# Substitutions in a minibinder against NEURL4

The target was human Neuralized-like protein 4 (NEURL4).

Target sequence: TLEFLENHGKNILLSNGNRTATRVASYNQGIVVINQPLVPQLLVQVRIDFLNRQWTSSLVLGVITCAPERLNFPASACALKRAAWLLRGRGVFHNGLKICEKFGPNLDTCPEGTILGLRLDSSGGLHLHVNGVDQGVAVPDVPQPCHALVDLYGQCEQVTIVNP

Starting binder sequence: SPEEIVEEVKKLIEEALELAEKGDKTKAVELLQKALDLVNKLGDTELQKAVDDALKAIDNGSPWLAELILDEALELAEEKSE

Computed backbone of the complex, before any changes:
Amino acid sequence: TLEFLENHGKNILLSNGNRTATRVASYNQGIVVINQPLVPQLLVQVRIDFLNRQWTSSLVLGVITCAPERLNFPASACALKRAAWLLRGRGVFHNGLKICEKFGPNLDTCPEGTILGLRLDSSGGLHLHVNGVDQGVAVPDVPQPCHALVDLYGQCEQVTIVNP
Amino acid sequence: SPEEIVEEVKKLIEEALELAEKGDKTKAVELLQKALDLVNKLGDTELQKAVDDALKAIDNGSPWLAELILDEALELAEEKSE
Repeated sequence: TLEFLENHGKNILLSNGNRTATRVASYNQGIVVINQPLVPQLLVQVRIDFLNRQWTSSLVLGVITCAPERLNFPASACALKRAAWLLRGRGVFHNGLKICEKFGPNLDTCPEGTILGLRLDSSGGLHLHVNGVDQGVAVPDVPQPCHALVDLYGQCEQVTIVNP
Repeated sequence: SPEEIVEEVKKLIEEALELAEKGDKTKAVELLQKALDLVNKLGDTELQKAVDDALKAIDNGSPWLAELILDEALELAEEKSE
């Protein structure tokens, strides 16, 4: 079953059989990683459960290709300098650099209840899904194996893994 | 002492980044200017540049970018002092 790994950001509390992640302090230190690598048949989905509008930015969603079990996470996902492809706002970032200015919807505006999904296609393309709708290829050729990552940043205080 | 200055710089930066993400640009800039004054006394030119770049990021409405810049810079500064 899909779960968040026990190795996570310092401000995260896992619950609900490690399928729910809550950021319990501050605005950062909220990185979580899905325990199984992405494969073409797997759609990883999380629901935004709680937002706190006092913060200006919201969650980051993406993938990491290094082994996540013993990784030391930075305060925010966008500080990952290696092996990361991330969606923040409308931008796509690779290892700290913006590689696409505008892809899909603005993640900073997704309301509570939004279901965000990640999957690889057969060519290694990373797809974003929003409420069941495929937004297309965000990253055309992601090295495998990779793991889905969520950074409960800023506004985003709780997400839950949901079945497709 | 230099150690006390580094600890004060770290505290100022952390507080400033939280305020910036809450949208309080004025206070965040104020605290980062105080941090920059202290960094100038340390003579750490890489950290000076990072604080200047973070101030620009906050002014442009990108507090998340300021955090990225400063987290990396503080990590490197702590490595140099070891």

All structures and outcomes described here are computed predictions, and none was measured experimentally.

## Helices 1 and 4 of the binder

Trial 1 made W64Y and L68M in helix 4, and the pair was predicted to destabilize the complex. W64 had rested against target R88, F93 and Y153. The smaller tyrosine gave up F93 but reached target V60, S76 and C78, hydrogen bonding to the C78 backbone. M68 touched target G96, whereas leucine had covered C78 and A79. Binder E67 also lost target Y27 and N28. New contacts apparently did not make up for those lost, and the starting sequence remained the working design.

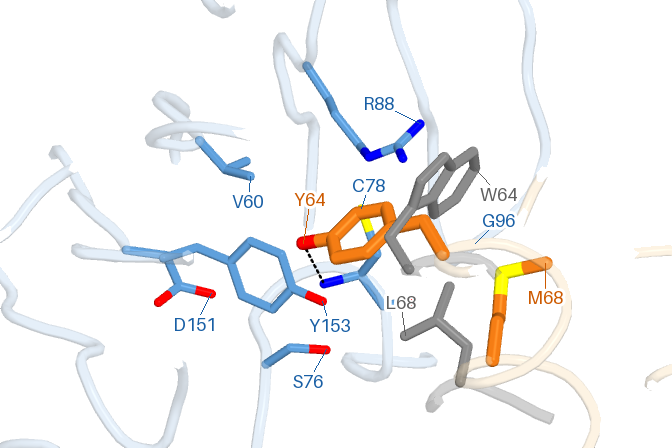
W64Y and L68M near target V60, S76, C78, R88, G96 and Y153, with old side chains in gray, new ones in orange and target residues in blue. Throughout, dashed lines are the polar contacts of just the one model drawn; the description keeps to bonds found in a majority of the models.

Trial 2 combined L17Y in helix 1 with E67I in helix 4 and was predicted to be very harmful. L17 had only grazed target Y27, while E67 had leaned on that ring and hydrogen bonded to target N28 and Y153. Isoleucine cannot make those side-chain bonds, and tyrosine may have been too bulky at position 17. The variant could not be placed reliably, so neither explanation could be checked. Both substitutions were dropped.

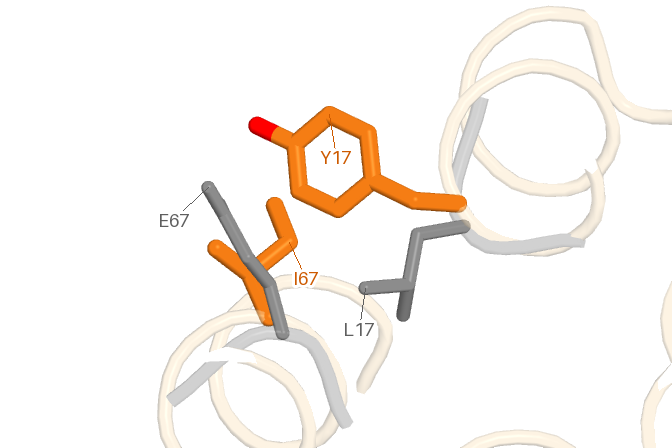
E67I and L17Y, with the old binder laid onto the new pose and no target residue near enough to draw.

## Around target W55 and R88

Trial 3 introduced E14L, E21M, S62D and D71L, giving a binder predicted to bind more tightly. In helix 1, M21 kept glutamate's place against target Y27, W55 and Y153, along with its backbone hydrogen bonds to T56. It lost the side-chain bonds to T56 and S57, but a nonpolar chain plausibly suited these aromatic surroundings. In the loop before helix 4, D62 formed a salt bridge with target R88, where serine had made no lasting contact. Position 14 stayed out of the interface, and position 71 still only brushed target A75. Although their contributions could not be separated, all four substitutions entered the working design.

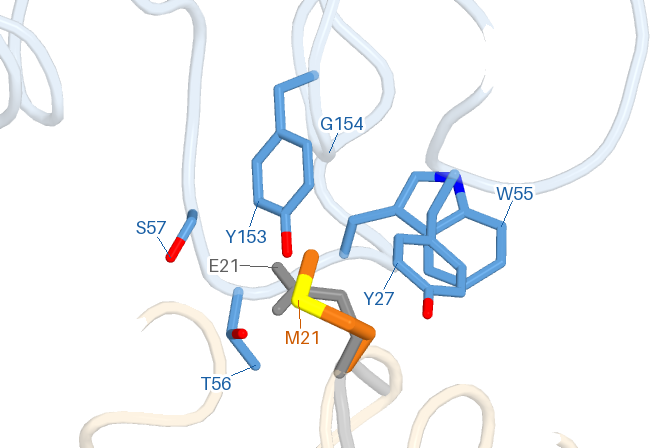
E21M among target Y27, W55, T56, S57 and Y153.

In trial 4, D62Q, W64L and L71W were together predicted to be deleterious. Uncharged Q62 lost the salt bridge to target R88. L64 lost tryptophan's packing against target C78, R88, F93 and Y153, making only a backbone hydrogen bond to R88. The binder shifted, and W71, in helix 4, spread across target Y27, A75, S76, C78 and Y153. This broad new patch seemingly could not replace the old hold around R88, and the variant was set aside.

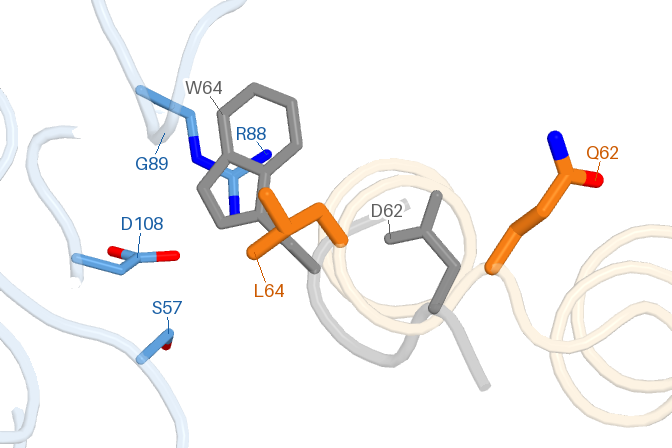
W64L and D62Q near target S57, R88, G89 and D108, with the old binder laid onto the new pose.

Trial 5 tested K22I in helix 1 with P63M and E72Y in helix 4, and the result was predicted to bind far more weakly. I22 still met target W55, and Y72 still lay against target K81, though without glutamate's salt bridge. M63 lost proline's faint touch on target T56. The pose moved, separating binder D62 from R88 and binder W64 from C78 and Y153. Proline often suits the start of a helix, so replacing it may have disturbed both neighbors, but that substitution was not isolated. None of the three was kept.

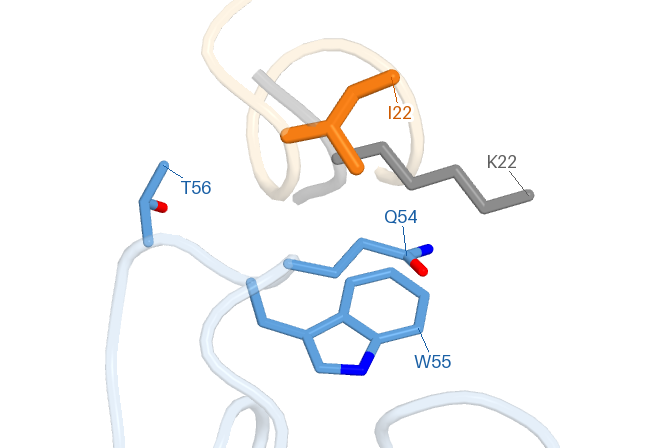
K22I beside target Q54, W55 and T56.

## Helix 1 against target Y27 and W55

Trial 6 made L14E, E18L and L71D, a combination predicted to stabilize the complex greatly. L18 lay against target Y27 and W55 as glutamate had, probably covering the rings without the cost of partly burying a charge. The other two substitutions restored starting residues. E14 had no stable partner, while D71 touched target A79 and formed a salt bridge with K81, which leucine could not do. Binder M21 and P63 also settled against target T56, and binder L68 reached F93. This became the working design, with both L18 and D71 as plausible contributors.

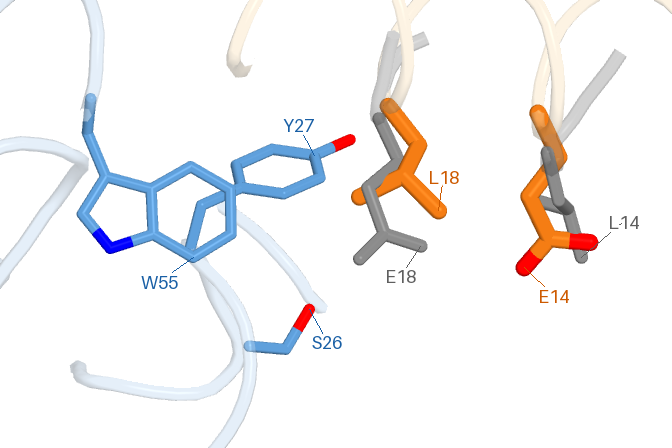
E18L and L14E, shown with target S26, Y27 and W55.

Trial 7, comprising L17I, L18E and K25L, was predicted to be strongly deleterious. No dependable binding pose emerged. L18E put a charge back beside target Y27 and W55, but L17 had scarcely met Y27, and K25, in helix 2, had held no consistent target contact. The old contacts therefore offered only a partial explanation. The working design was unchanged.

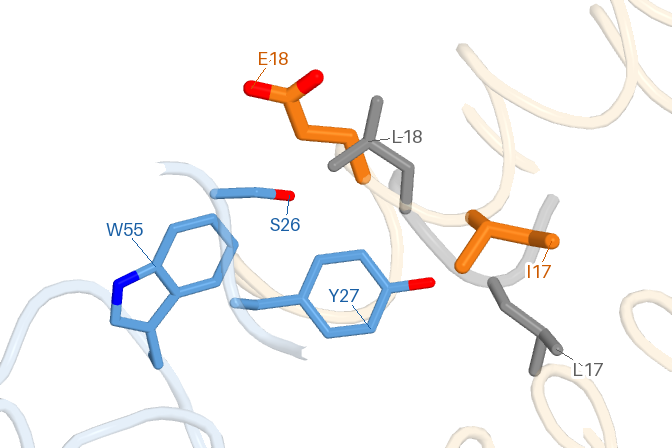
L18E and L17I near target S26, Y27 and W55.

Trial 8 paired L17I and L18E with V9L, also in helix 1, and was predicted to be roughly neutral. Position 9 remained away from the target. E18 kept target Y27 but lost W55, while I17 made firmer contact with Y27 than leucine had, perhaps compensating. Glutamate at position 18 was thus tolerated in this setting, though the substitutions were not carried forward.

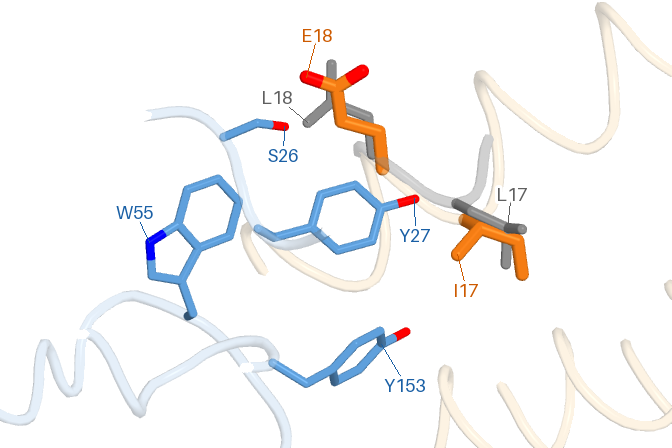
L18E and L17I with target S26, Y27, W55 and Y153.

Trial 9 applied just L18E and K25L, which were predicted to destabilize the complex severely. Again the binder had no reliable placement, so the fate of its contacts with target Y27 and W55 was unclear. Comparing trials 7 and 9 with trial 8 cast suspicion on K25L, at least alongside E18. Binder K25 may have mattered for folding or charge balance, since direct contacts did not explain its role. L18 and K25 were retained.

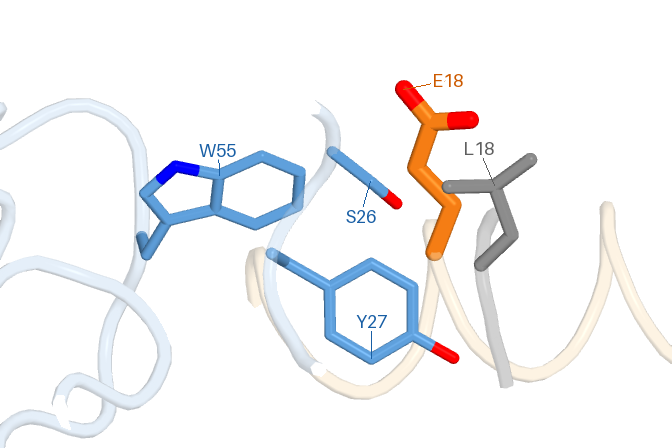
L18E next to target S26, Y27 and W55.

## Target F93 and the loop around T56

Trial 10 brought in V9I and L65M and was predicted to be harmless, with no clear benefit. I9, like valine, did not engage the target. In helix 4, flexible M65 packed against target F93, which leucine had only skimmed. The added contact made little apparent difference, and neither substitution was adopted.

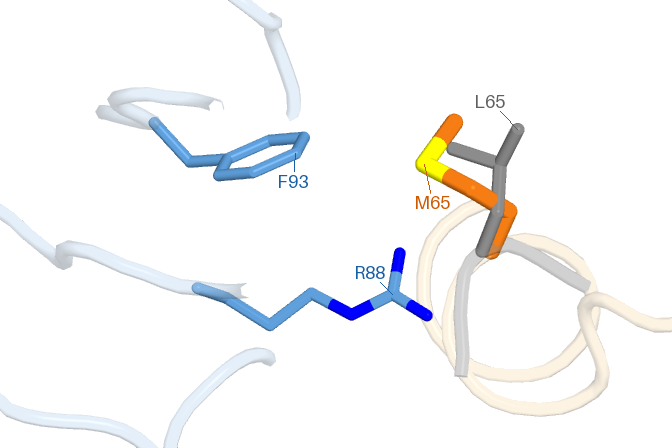
L65M beside target R88 and F93.

With L18E and M21E, the binder in trial 11 was predicted to bind much more weakly. Both glutamates still met target Y27 and W55, and the E21 side chain added hydrogen bonds to T56, S57 and Y153. However, packing against target T56 by binder positions 21 and 63 disappeared, as did that of binder L68 against F93. The extra bonds probably did not repay the cost of drawing two nearby carboxylates out of water onto an aromatic surface. The working design kept L18 and M21.

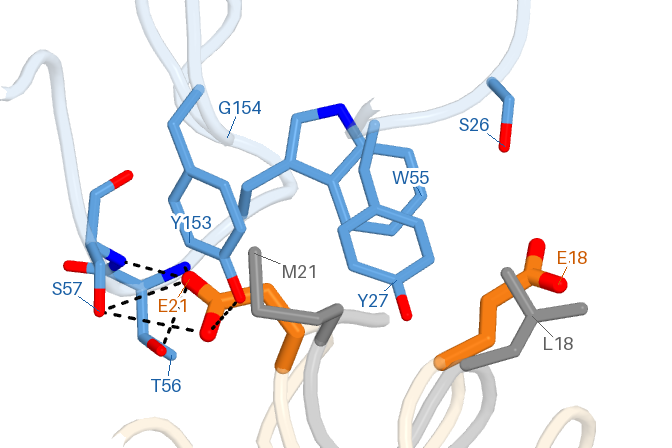
M21E and L18E among target Y27, W55, T56, S57 and Y153.

## The flanks at target K81 and Y27

Trial 12 combined E14D, L17I, L47F, E72W and L76I, and the set was predicted to be slightly beneficial. W72 gave up glutamate's salt bridge with target K81, but its large ring lay against K81, G96 and L97 and hydrogen bonded to the G96 backbone. Binder E75 took up a salt bridge with K81, possibly offsetting the loss. I17 again packed against target Y27. D14, F47 in helix 3 and I76 in helix 4 made no persistent target contacts. All five passed into the working design, with the small gain attributable to no single one.

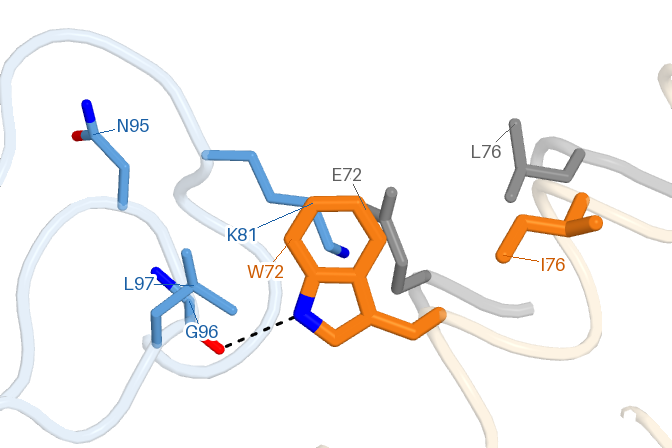
E72W and L76I, shown with target K81, N95, G96 and L97.

Trial 13 made the single substitution D71Q, which was predicted to be mildly harmful. Aspartate had rested on target A79 and paired with K81, whereas uncharged glutamine hardly reached C78 and K81. Neighboring binder W72 gained target N95 but lost L97 and its hydrogen bond to G96. The acid therefore seemed to provide modest attraction and perhaps helped seat the tryptophan. D71 stayed.

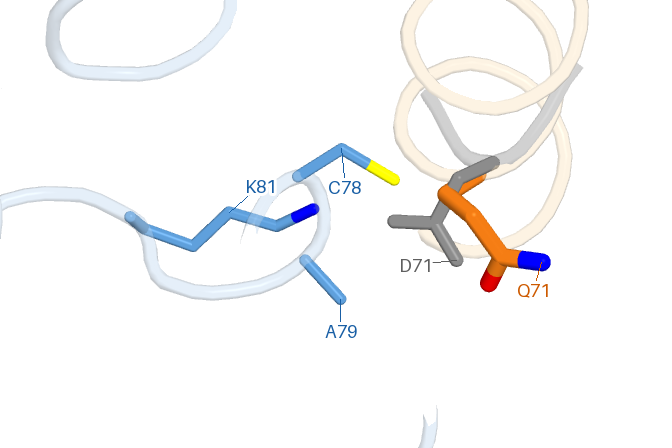
D71Q near target C78, A79 and K81.

Trial 14 tested L18I, A20Q and E75D, which were predicted to be highly deleterious. L18 had covered target Y27 and W55, A20 had lain at the edge of T56, and E75 had paired with K81. The variant gave no trustworthy pose, leaving the cause unresolved. Altered branching at position 18, added bulk at 20 or the shorter reach of aspartate at 75 could each have spoiled the fit. The substitutions were discarded.

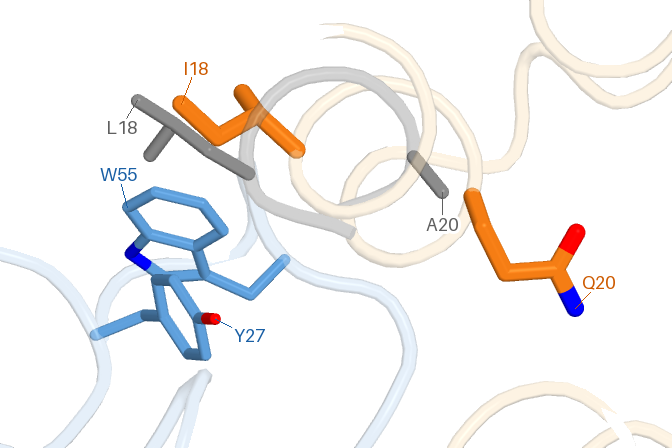
L18I and A20Q beside target Y27 and W55.

## The whole interface

The best design was that of trial 12, predicted to bind far more tightly than the starting binder. It carried E14D, L17I, E18L, E21M, L47F, S62D, E72W and L76I.

Final binder sequence: SPEEIVEEVKKLIDEAILLAMKGDKTKAVELLQKALDLVNKLGDTEFQKAVDDALKAIDNGDPWLAELILDWALEIAEEKSE

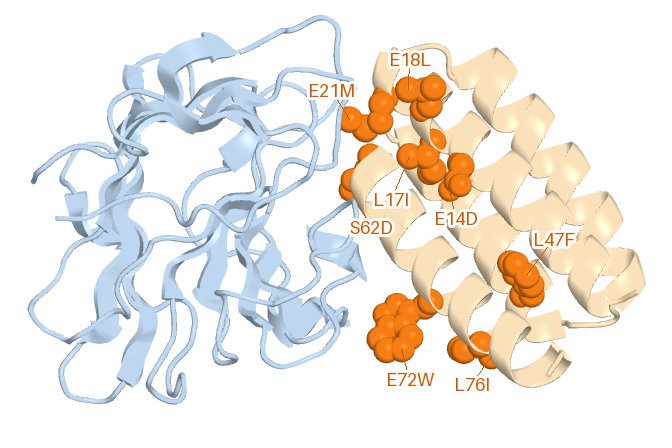
The final complex, with the target in pale blue, the binder in pale orange and side chains that differ from the start as orange spheres.

On binder helix 1, the predictions favor nonpolar side chains facing the target's aromatic rings: I17 against Y27, L18 against Y27 and W55, and M21 against both of those and Y153, with its backbone bonded to T56. In the middle of the interface, they favor an acid at binder position 62 for target R88, followed by P63 and a large aromatic W64 spanning target V60, C78, R88, F93 and Y153. Binder E67 supplies hydrogen bonds to target S76 and Y153, and binder L68 adds nonpolar packing. Around target K81, the preferred arrangement is binder W72 flanked by the acids D71 and E75.

The predictions argue against placing glutamates at both binder positions 18 and 21, and mildly against neutralizing D71. They also disfavor combinations that shrank W64, made position 67 nonpolar, replaced D62 or P63, paired K25L with L18E, or joined L18I, A20Q and E75D, although the individual substitutions in those sets were never tried alone.